# Substitutions in a minibinder against a MIP18 family-like protein

The target was a MIP18 family-like domain-containing protein from Bacteroidota.

Target sequence: MNTIFDLAQRITKVEHPYIKNSLTNLGIVTDIDLEDDLVQLEFVWPFPNIPIREELIASIENVVNDLGFKLSFTERIMTPQEKNEFLVLEKSGWKGKPKA

Starting binder sequence: NRNLERMLDIAARIPSREERFERVAALFGRMSPEEQARVLEAIERGLEEVRRRRKTGESRRLRAELIAILVVAMDALN

The predicted pose of the binder on its target:
């Protein structure tokens, strides 16, 4: 199995902390590529100022770093169609926030 | 691999990225485990072949599509 397969296997298992779905299936992480030791990908946010932005980035960065690669990423906001699809998946998979 | 060719055809014909991936995931999910394994092996061979090619816009696009299909397939297996 080659290294891009290992990367895909690991990244697709990273779940959202509040939604029962992977970040890739939710459309939050897309356009994954690996050249040499550099992983390139895109974070696509459902709205600006996502409160858990840094947590989500860290969950991917930890996987990438565990495999021995460096992470380079871009960010954008979902289109209206992408957001609608995300909201359907969010509603169906919502885990609930932990209470204080 | 005929199943991989169908997945790539979907990727090439549908302009909406979200619709392409939904259709690819549905096609892959309907396959037997043996068919799914053969598709993953075919993706691996395709990525190896593209790596050997001269780097062109066409070869870069094919690599990107193969990786995108791989991610959709891995998500479906989880």
């Amino acid at each position: 199995m080659n290294t891009i397969f290992d990367l895909a296997q690991r990244i697709t298992k990273v779940e959202h902390p509040y939604i029962k779905n992977s970040l890739t299936n939710l459309g939050i992480v897309t356009d994954i590529d690996l050249e040499d030791d550099l992983v390139q990908l895109e974070f696509v946010w459902p709205f600006p100022n996502i409160p858990i932005r840094e947590e989500l980035i860290a969950s991917i960065e930890n996987v990438v770093n565990d495999l021995g690669f460096k992470l380079s990423f871009t960010e954008r906001i979902m289109t209206p169609q992408e957001k609608n699809e995300f909201l359907v998946l969010e509603k169906s998979g919502w885990k609930g926030k932990p209470k204080a | 691999n005929r199943n991989l060719e169908r997945m790539l055809d979907i990727a090439a014909r549908i302009p909406s990225r979200e619709e392409r991936f939904e259709r690819v995931a549905a096609l892959f999910g309907r396959m037997s485990p043996e068919e799914q394994a053969r598709v993953l092996e075919a993706i691996e061979r395709g990525l190896e072949e593209v790596r050997r090619r001269r780097k062109t816009g066409e070869s870069r696009r094919l690599r990107a599509e193969l990786i995108a299909i791989l991610v959709v397939a891995m998500d479906a297996l989880n």

All structures and binding effects are computational predictions, and none was measured experimentally.

## 1. L27→M

Binder residue L27, in helix 2, had no stable contact with the target. The predicted effect of L27→M was inconsequential. Methionine also made no contact, so the starting design remained the template.

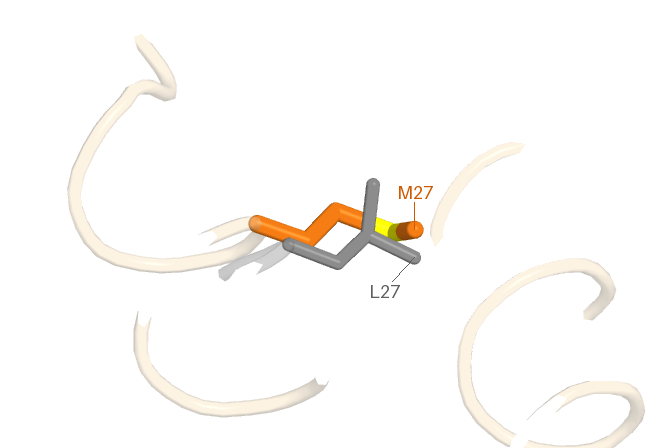
L27→M, with the old side chain gray and the new one orange; target residues, blue elsewhere, are too distant to be drawn. Here and below, any dashes link polar atoms that lie close in one sampled model; a bond that most other predictions lack is treated as absent in the text.

## 2. V71→M

V71, in binder helix 4, packed against target T24. The V71→M variant was predicted to underperform the template. Methionine reached target A8, I11, T12 and I32 instead, the binder shifted, and its S16 gained a hydrogen bond to target E85. The longer side chain probably could not fit without displacing the helix.

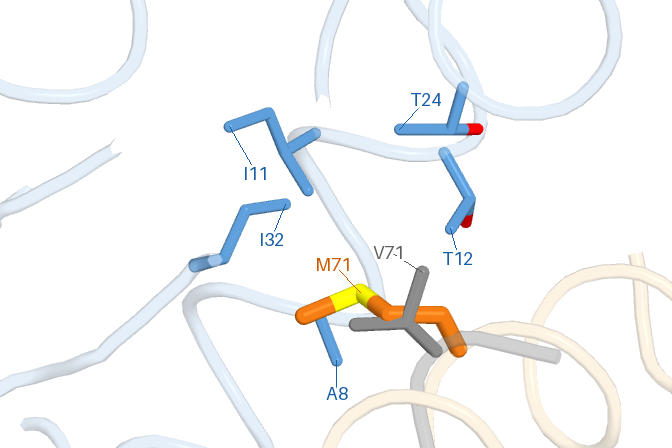
V71→M with target A8, I11, T12, T24 and I32.

## 3. I67→L

I67, also in helix 4, lay against target I4 and D33. With I67→L, predicted binding weakened sharply. Leucine exchanged both partners for target I32. Because the two side chains are isomers, the loss pointed to shape, with isoleucine's β-branch apparently fitting better.

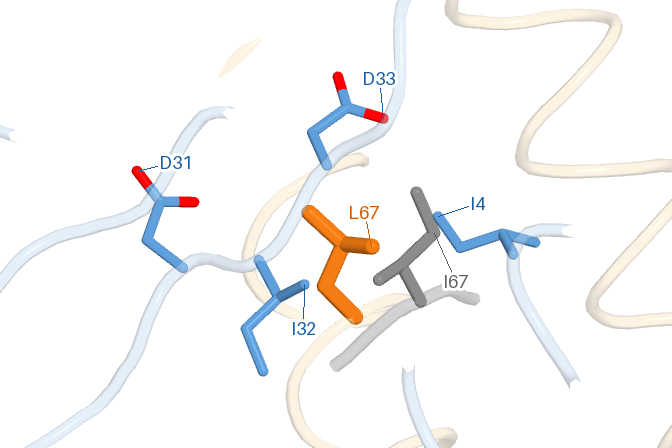
I67→L with target I4, D31, I32 and D33.

## 4. S16→K + F21→W + E44→D

Loop residue S16 grazed target Q81, F21 in helix 2 had no lasting contact, and E44 in helix 3 rested on target F5. This variant was expected to bind more tightly and became the template. D44 kept F5 and added a hydrogen bond to target N2, while K16 and W21 made no stable contacts. The bond may have helped, but no substitution was isolated.

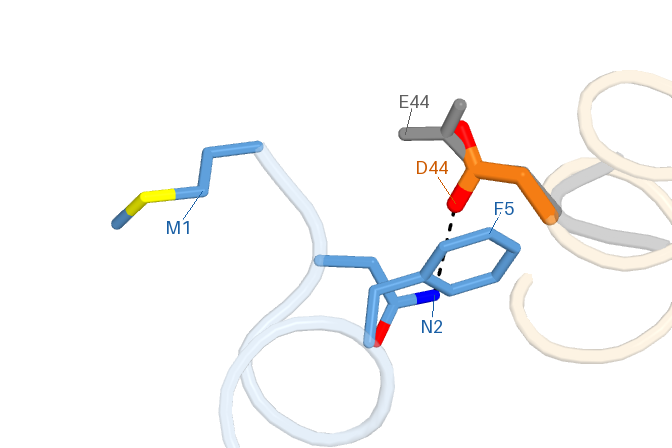
E44→D with target M1, N2 and F5.

## 5. R17→K + D44→Q + R63→M

R17, in helix 2, formed a salt bridge with target E82 near the like-charged target R76, and D44 contacted target N2 and F5. R63, in helix 4, paired with target D33 and hydrogen-bonded to the L34 backbone. The predicted effect was strongly detrimental. Both salt bridges and both hydrogen bonds disappeared: K17 remained near R76, Q44 kept only F5, and M63 merely brushed target I4 and D33. These polar losses probably mattered, in unknown proportions.

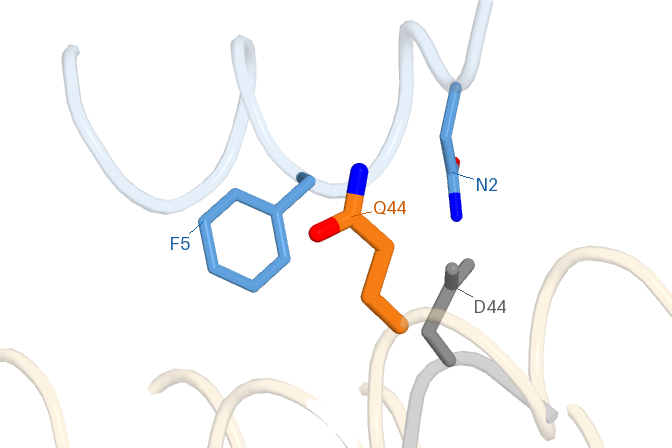
D44→Q with target N2 and F5.

## 6. K55→A

K55 sat in a binder loop without a persistent target contact. The K55→A variant was predicted to fall short of the template. Alanine made no contact either, and although binder K16 and D75 gained packing against target Q81 and T24, respectively, the contacts did not explain the decline.

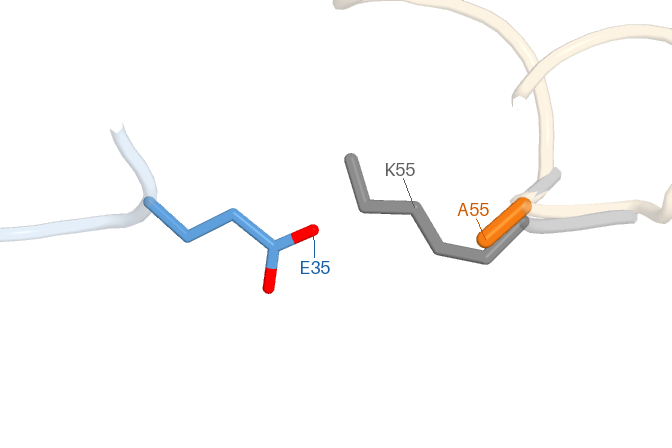
K55→A with target E35.

## 7. E22→R + D44→V

E22, in helix 2, lay near the like-charged target E85, while D44 contacted target N2 and F5. With both replaced, predicted binding held steady, and the template was retained. R22 had no stable partner, and V44 kept F5 but lost N2. Binder K55 gained a salt bridge to target E35, while binder I43 left F5. Gains and losses may have cancelled.

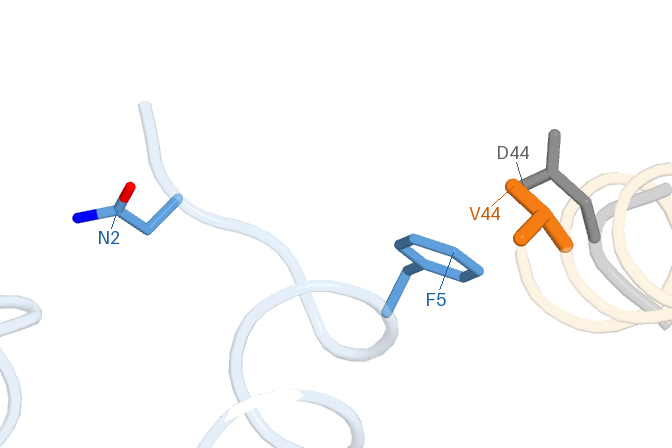
D44→V with target N2 and F5.

## 8. E18→R + E22→R + D75→E

E18, in helix 2, packed against target Q81, E82 and E85 and bonded to the E82 backbone despite their shared charge; E22 lay near E85. D75, in helix 4, packed against target T12 and N25 and hydrogen-bonded to S22, T24 and the N25 backbone. The variant was expected to bind about as tightly as the template and was not kept. R18 formed a salt bridge with E85, and R22 made no contact. E75 lost the S22 bond and binder D44 its bond to target N2, perhaps offsetting the better charge pairing.

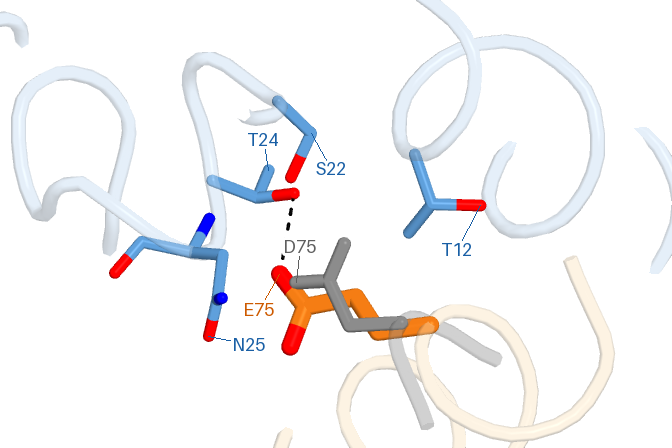
D75→E with target T12, S22, T24 and N25.

## 9. R63→E

R63 engaged target D33 and the backbone of L34. Reversing its charge was predicted to be highly detrimental. Glutamate lost both interactions and placed a negative charge beside D33. Attraction had thus become repulsion, the likely cause of the loss.

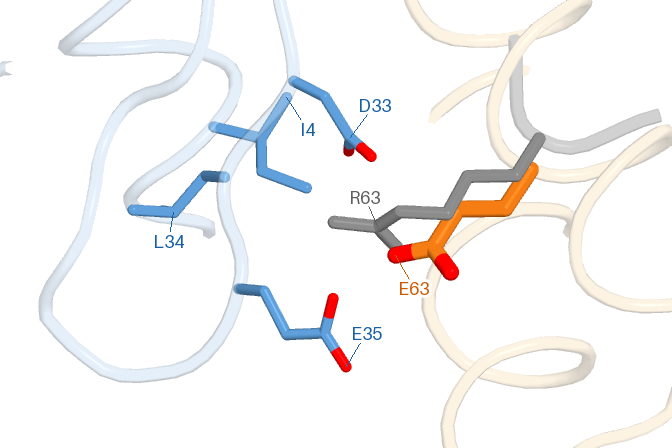
R63→E with target I4, D33, L34 and E35.

## 10. E22→Q + L40→Y + L70→Y

E22 lay near target E85, L40 in helix 3 touched target F5, and L70 in helix 4 touched F5 and A8. The variant's predicted binding fell far below the template's. Q22 and Y40 had no stable contacts, and Y70 kept only F5. The binder shifted, drawing its D44 off F5 and its R17 toward target N25, L26 and G27. The tyrosines may together have crowded the packing around F5.

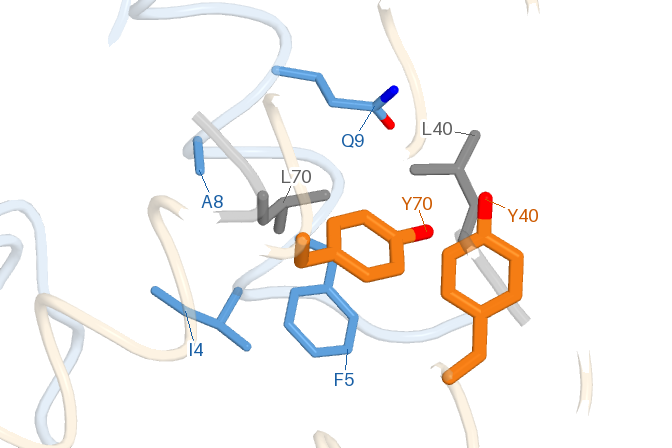
L70→Y and L40→Y with target I4, F5, A8 and Q9.

## 11. I67→F

In the template, I67 nestled against target I4, I32 and D33. With I67→F, predicted binding weakened drastically. No reliable binding mode emerged, so new contacts could not be assigned. Together with the leucine result, this suggested a site fitted closely to isoleucine's shape.

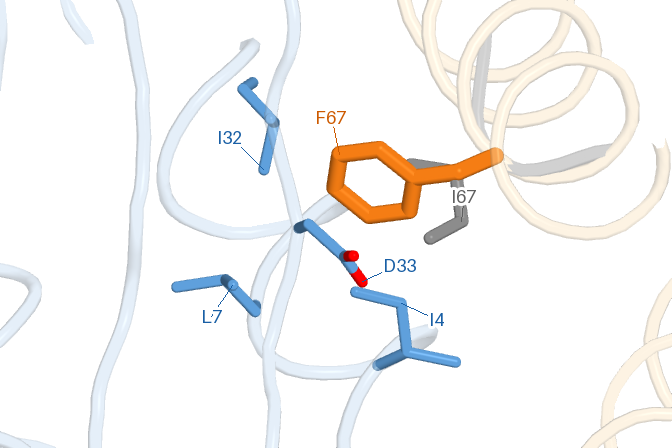
I67→F, laid onto the template's pose, with target I4, L7, I32 and D33.

## 12. E18→K + L70→W

E18 lay against target Q81, E82 and E85, and L70 against target F5 and A8. This variant was expected to match the template, which stayed in place. K18 had no stable contact, while W70 packed against target F5 and Q9. The binder shifted, its L40 leaving F5 and its R63 losing the bond to target L34. Removing an acid from the target's glutamates may have compensated, and an aromatic residue at 70 was evidently not always costly.

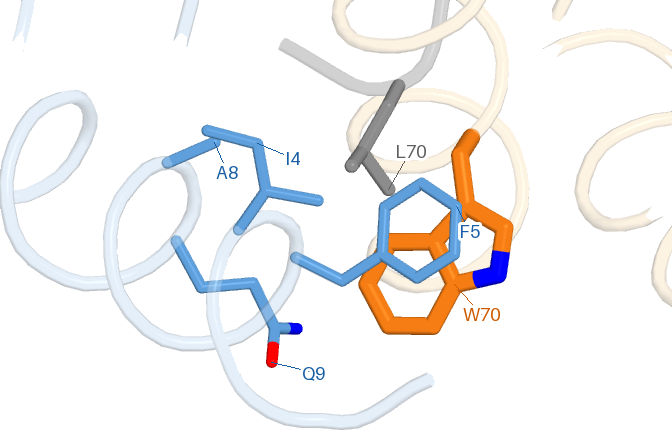
L70→W with target I4, F5, A8 and Q9.

## 13. D75→R

D75 hydrogen-bonded to target S22, T24 and the N25 backbone and packed against T12 and N25. The predicted effect of D75→R was severely detrimental. Arginine only rested against T24, which binder V71 no longer touched. Target hydroxyl and backbone amide donors suit a carboxylate, and a long cation probably could not replace it.

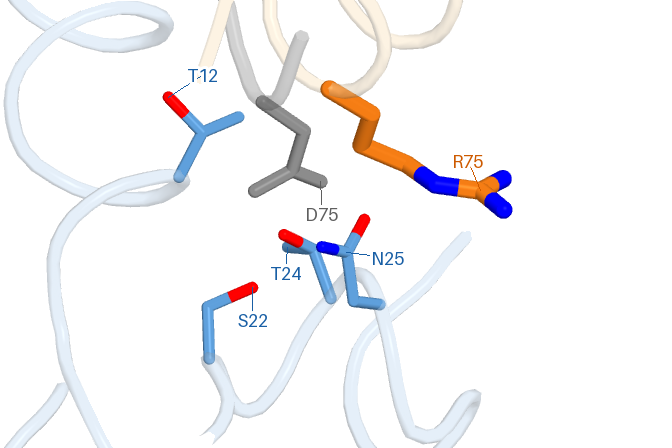
D75→R with target T12, S22, T24 and N25.

## 14. N1→P + E18→R

The binder's terminal N1 had no stable contact, and E18 lay against target Q81, E82 and E85. The variant was predicted to outperform the template and replaced it. P1 stayed off the interface, and R18 packed against E85. The gain came despite lost contacts from binder D44, M74 and D75 to target N2, F5 and the N25 backbone, respectively. Relief of charge repulsion was a plausible cause, but neither substitution was tested alone.

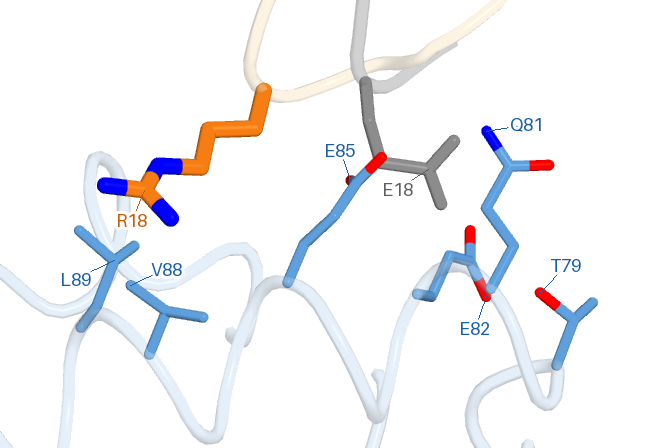
E18→R with target T79, Q81, E82, E85, V88 and L89.

## 15. D75→E

D75 now hydrogen-bonded to target S22 and T24 and packed against T12 and N25. With D75→E, predicted binding was essentially unchanged, so aspartate stayed. Glutamate preserved these contacts and added T24 packing and a bond to the N25 backbone. The carboxylate apparently mattered more than the exact length of the side chain.

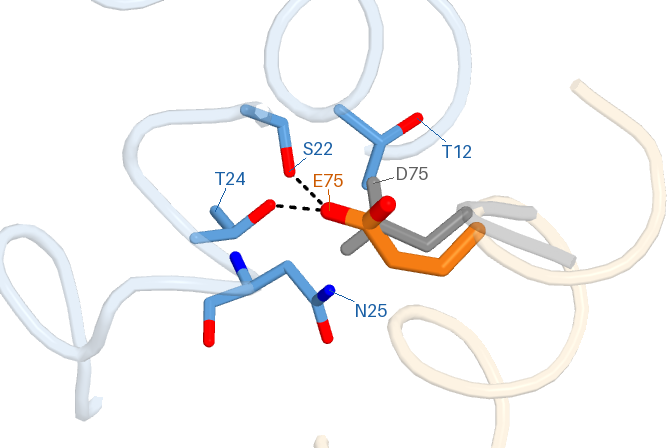
D75→E with target T12, S22, T24 and N25.

## 16. R17→D + K55→G + R63→E

In this template, R17 skimmed target E85, K55 formed a salt bridge with target E35, and R63 held target D33 and L34. The variant was expected to bind far less tightly. It could not be placed reliably on the target. All three substitutions removed positive charge near target acids, and R63→E alone had already been very damaging in an earlier template.

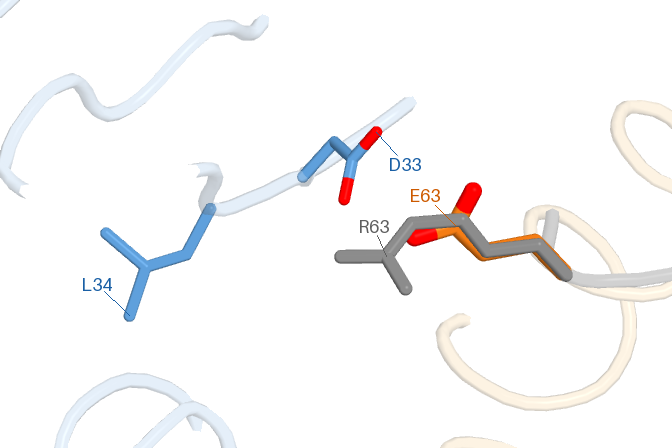
R63→E, laid onto the template's pose, with target D33 and L34.

## 17. R13→N

R13, in binder helix 1, had no lasting target contact. The predicted effect of R13→N was beneficial, and the variant became the template. Asparagine made no contact either, but binder M74 regained its packing against target F5. The benefit was presumably indirect, and its mechanism remained unclear.

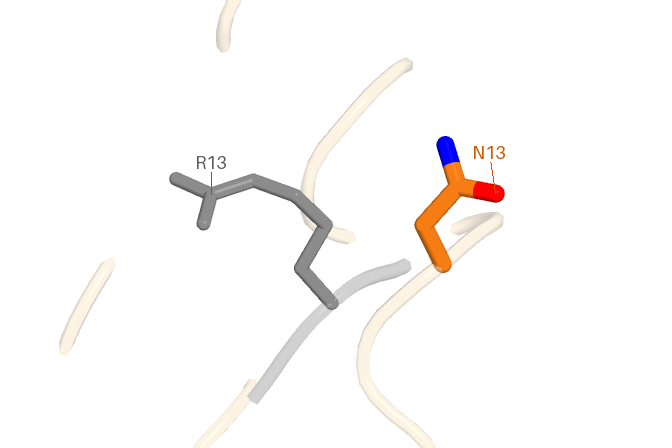
R13→N, with no target residue close enough to be drawn.

## 18. I43→F

I43, in helix 3, packed against target F5. The I43→F variant was predicted to underperform the template by a wide margin. Phenylalanine made no stable contact, and binder D44 and L70 lost target F5 and I4, respectively. The ring probably disrupted the close packing around F5.

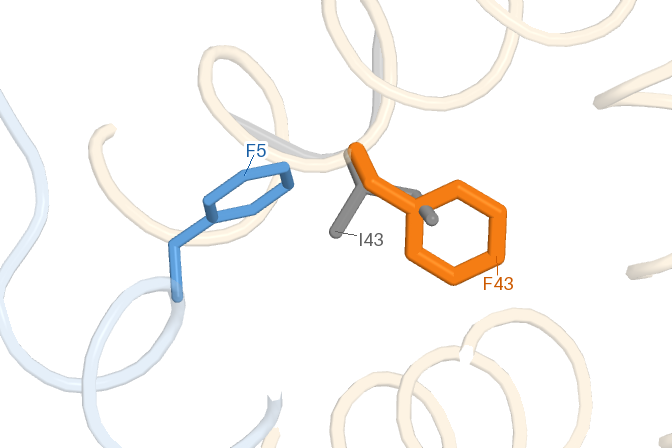
I43→F with target F5.

## The final design and the target's preferences

Design 17 was the best overall, carrying N1→P + R13→N + S16→K + E18→R + F21→W + E44→D. Its interface was modelled with confidence, and its predicted binding was far better than that of the starting design.

Final binder sequence: PRNLERMLDIAANIPKRRERWERVAALFGRMSPEEQARVLEAIDRGLEEVRRRRKTGESRRLRAELIAILVVAMDALN

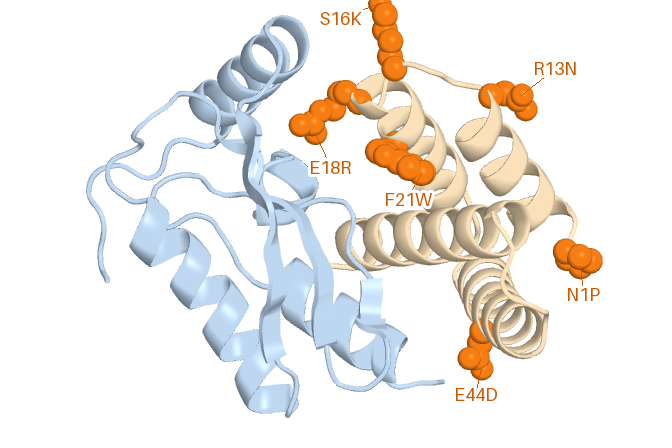
The final complex, with the target pale blue, the binder pale orange and the side chains that differ from the start as orange spheres.

The predictions favored an aliphatic surface of binder L40, I43, L70 and M74 around target F5, with I67 against target I4 and D33 and the small V71 against target T24. They also favored arginine at binder position 63 for target D33 and the L34 backbone, and either acid at 75 for target S22, T24 and N25. Binder N78 added hydrogen bonds to target T12 but was never varied. In the final model, binder R17 and R18 formed salt bridges with target D31 and E85, respectively, although neither position was tested alone.

The predictions argued against extra bulk at binder positions 43 and 71, leucine or phenylalanine at 67, charge reversal at 63 or 75, and alanine at 55. They favored preserving the close fit of helices 3 and 4 while varying the periphery, where all the retained substitutions lay.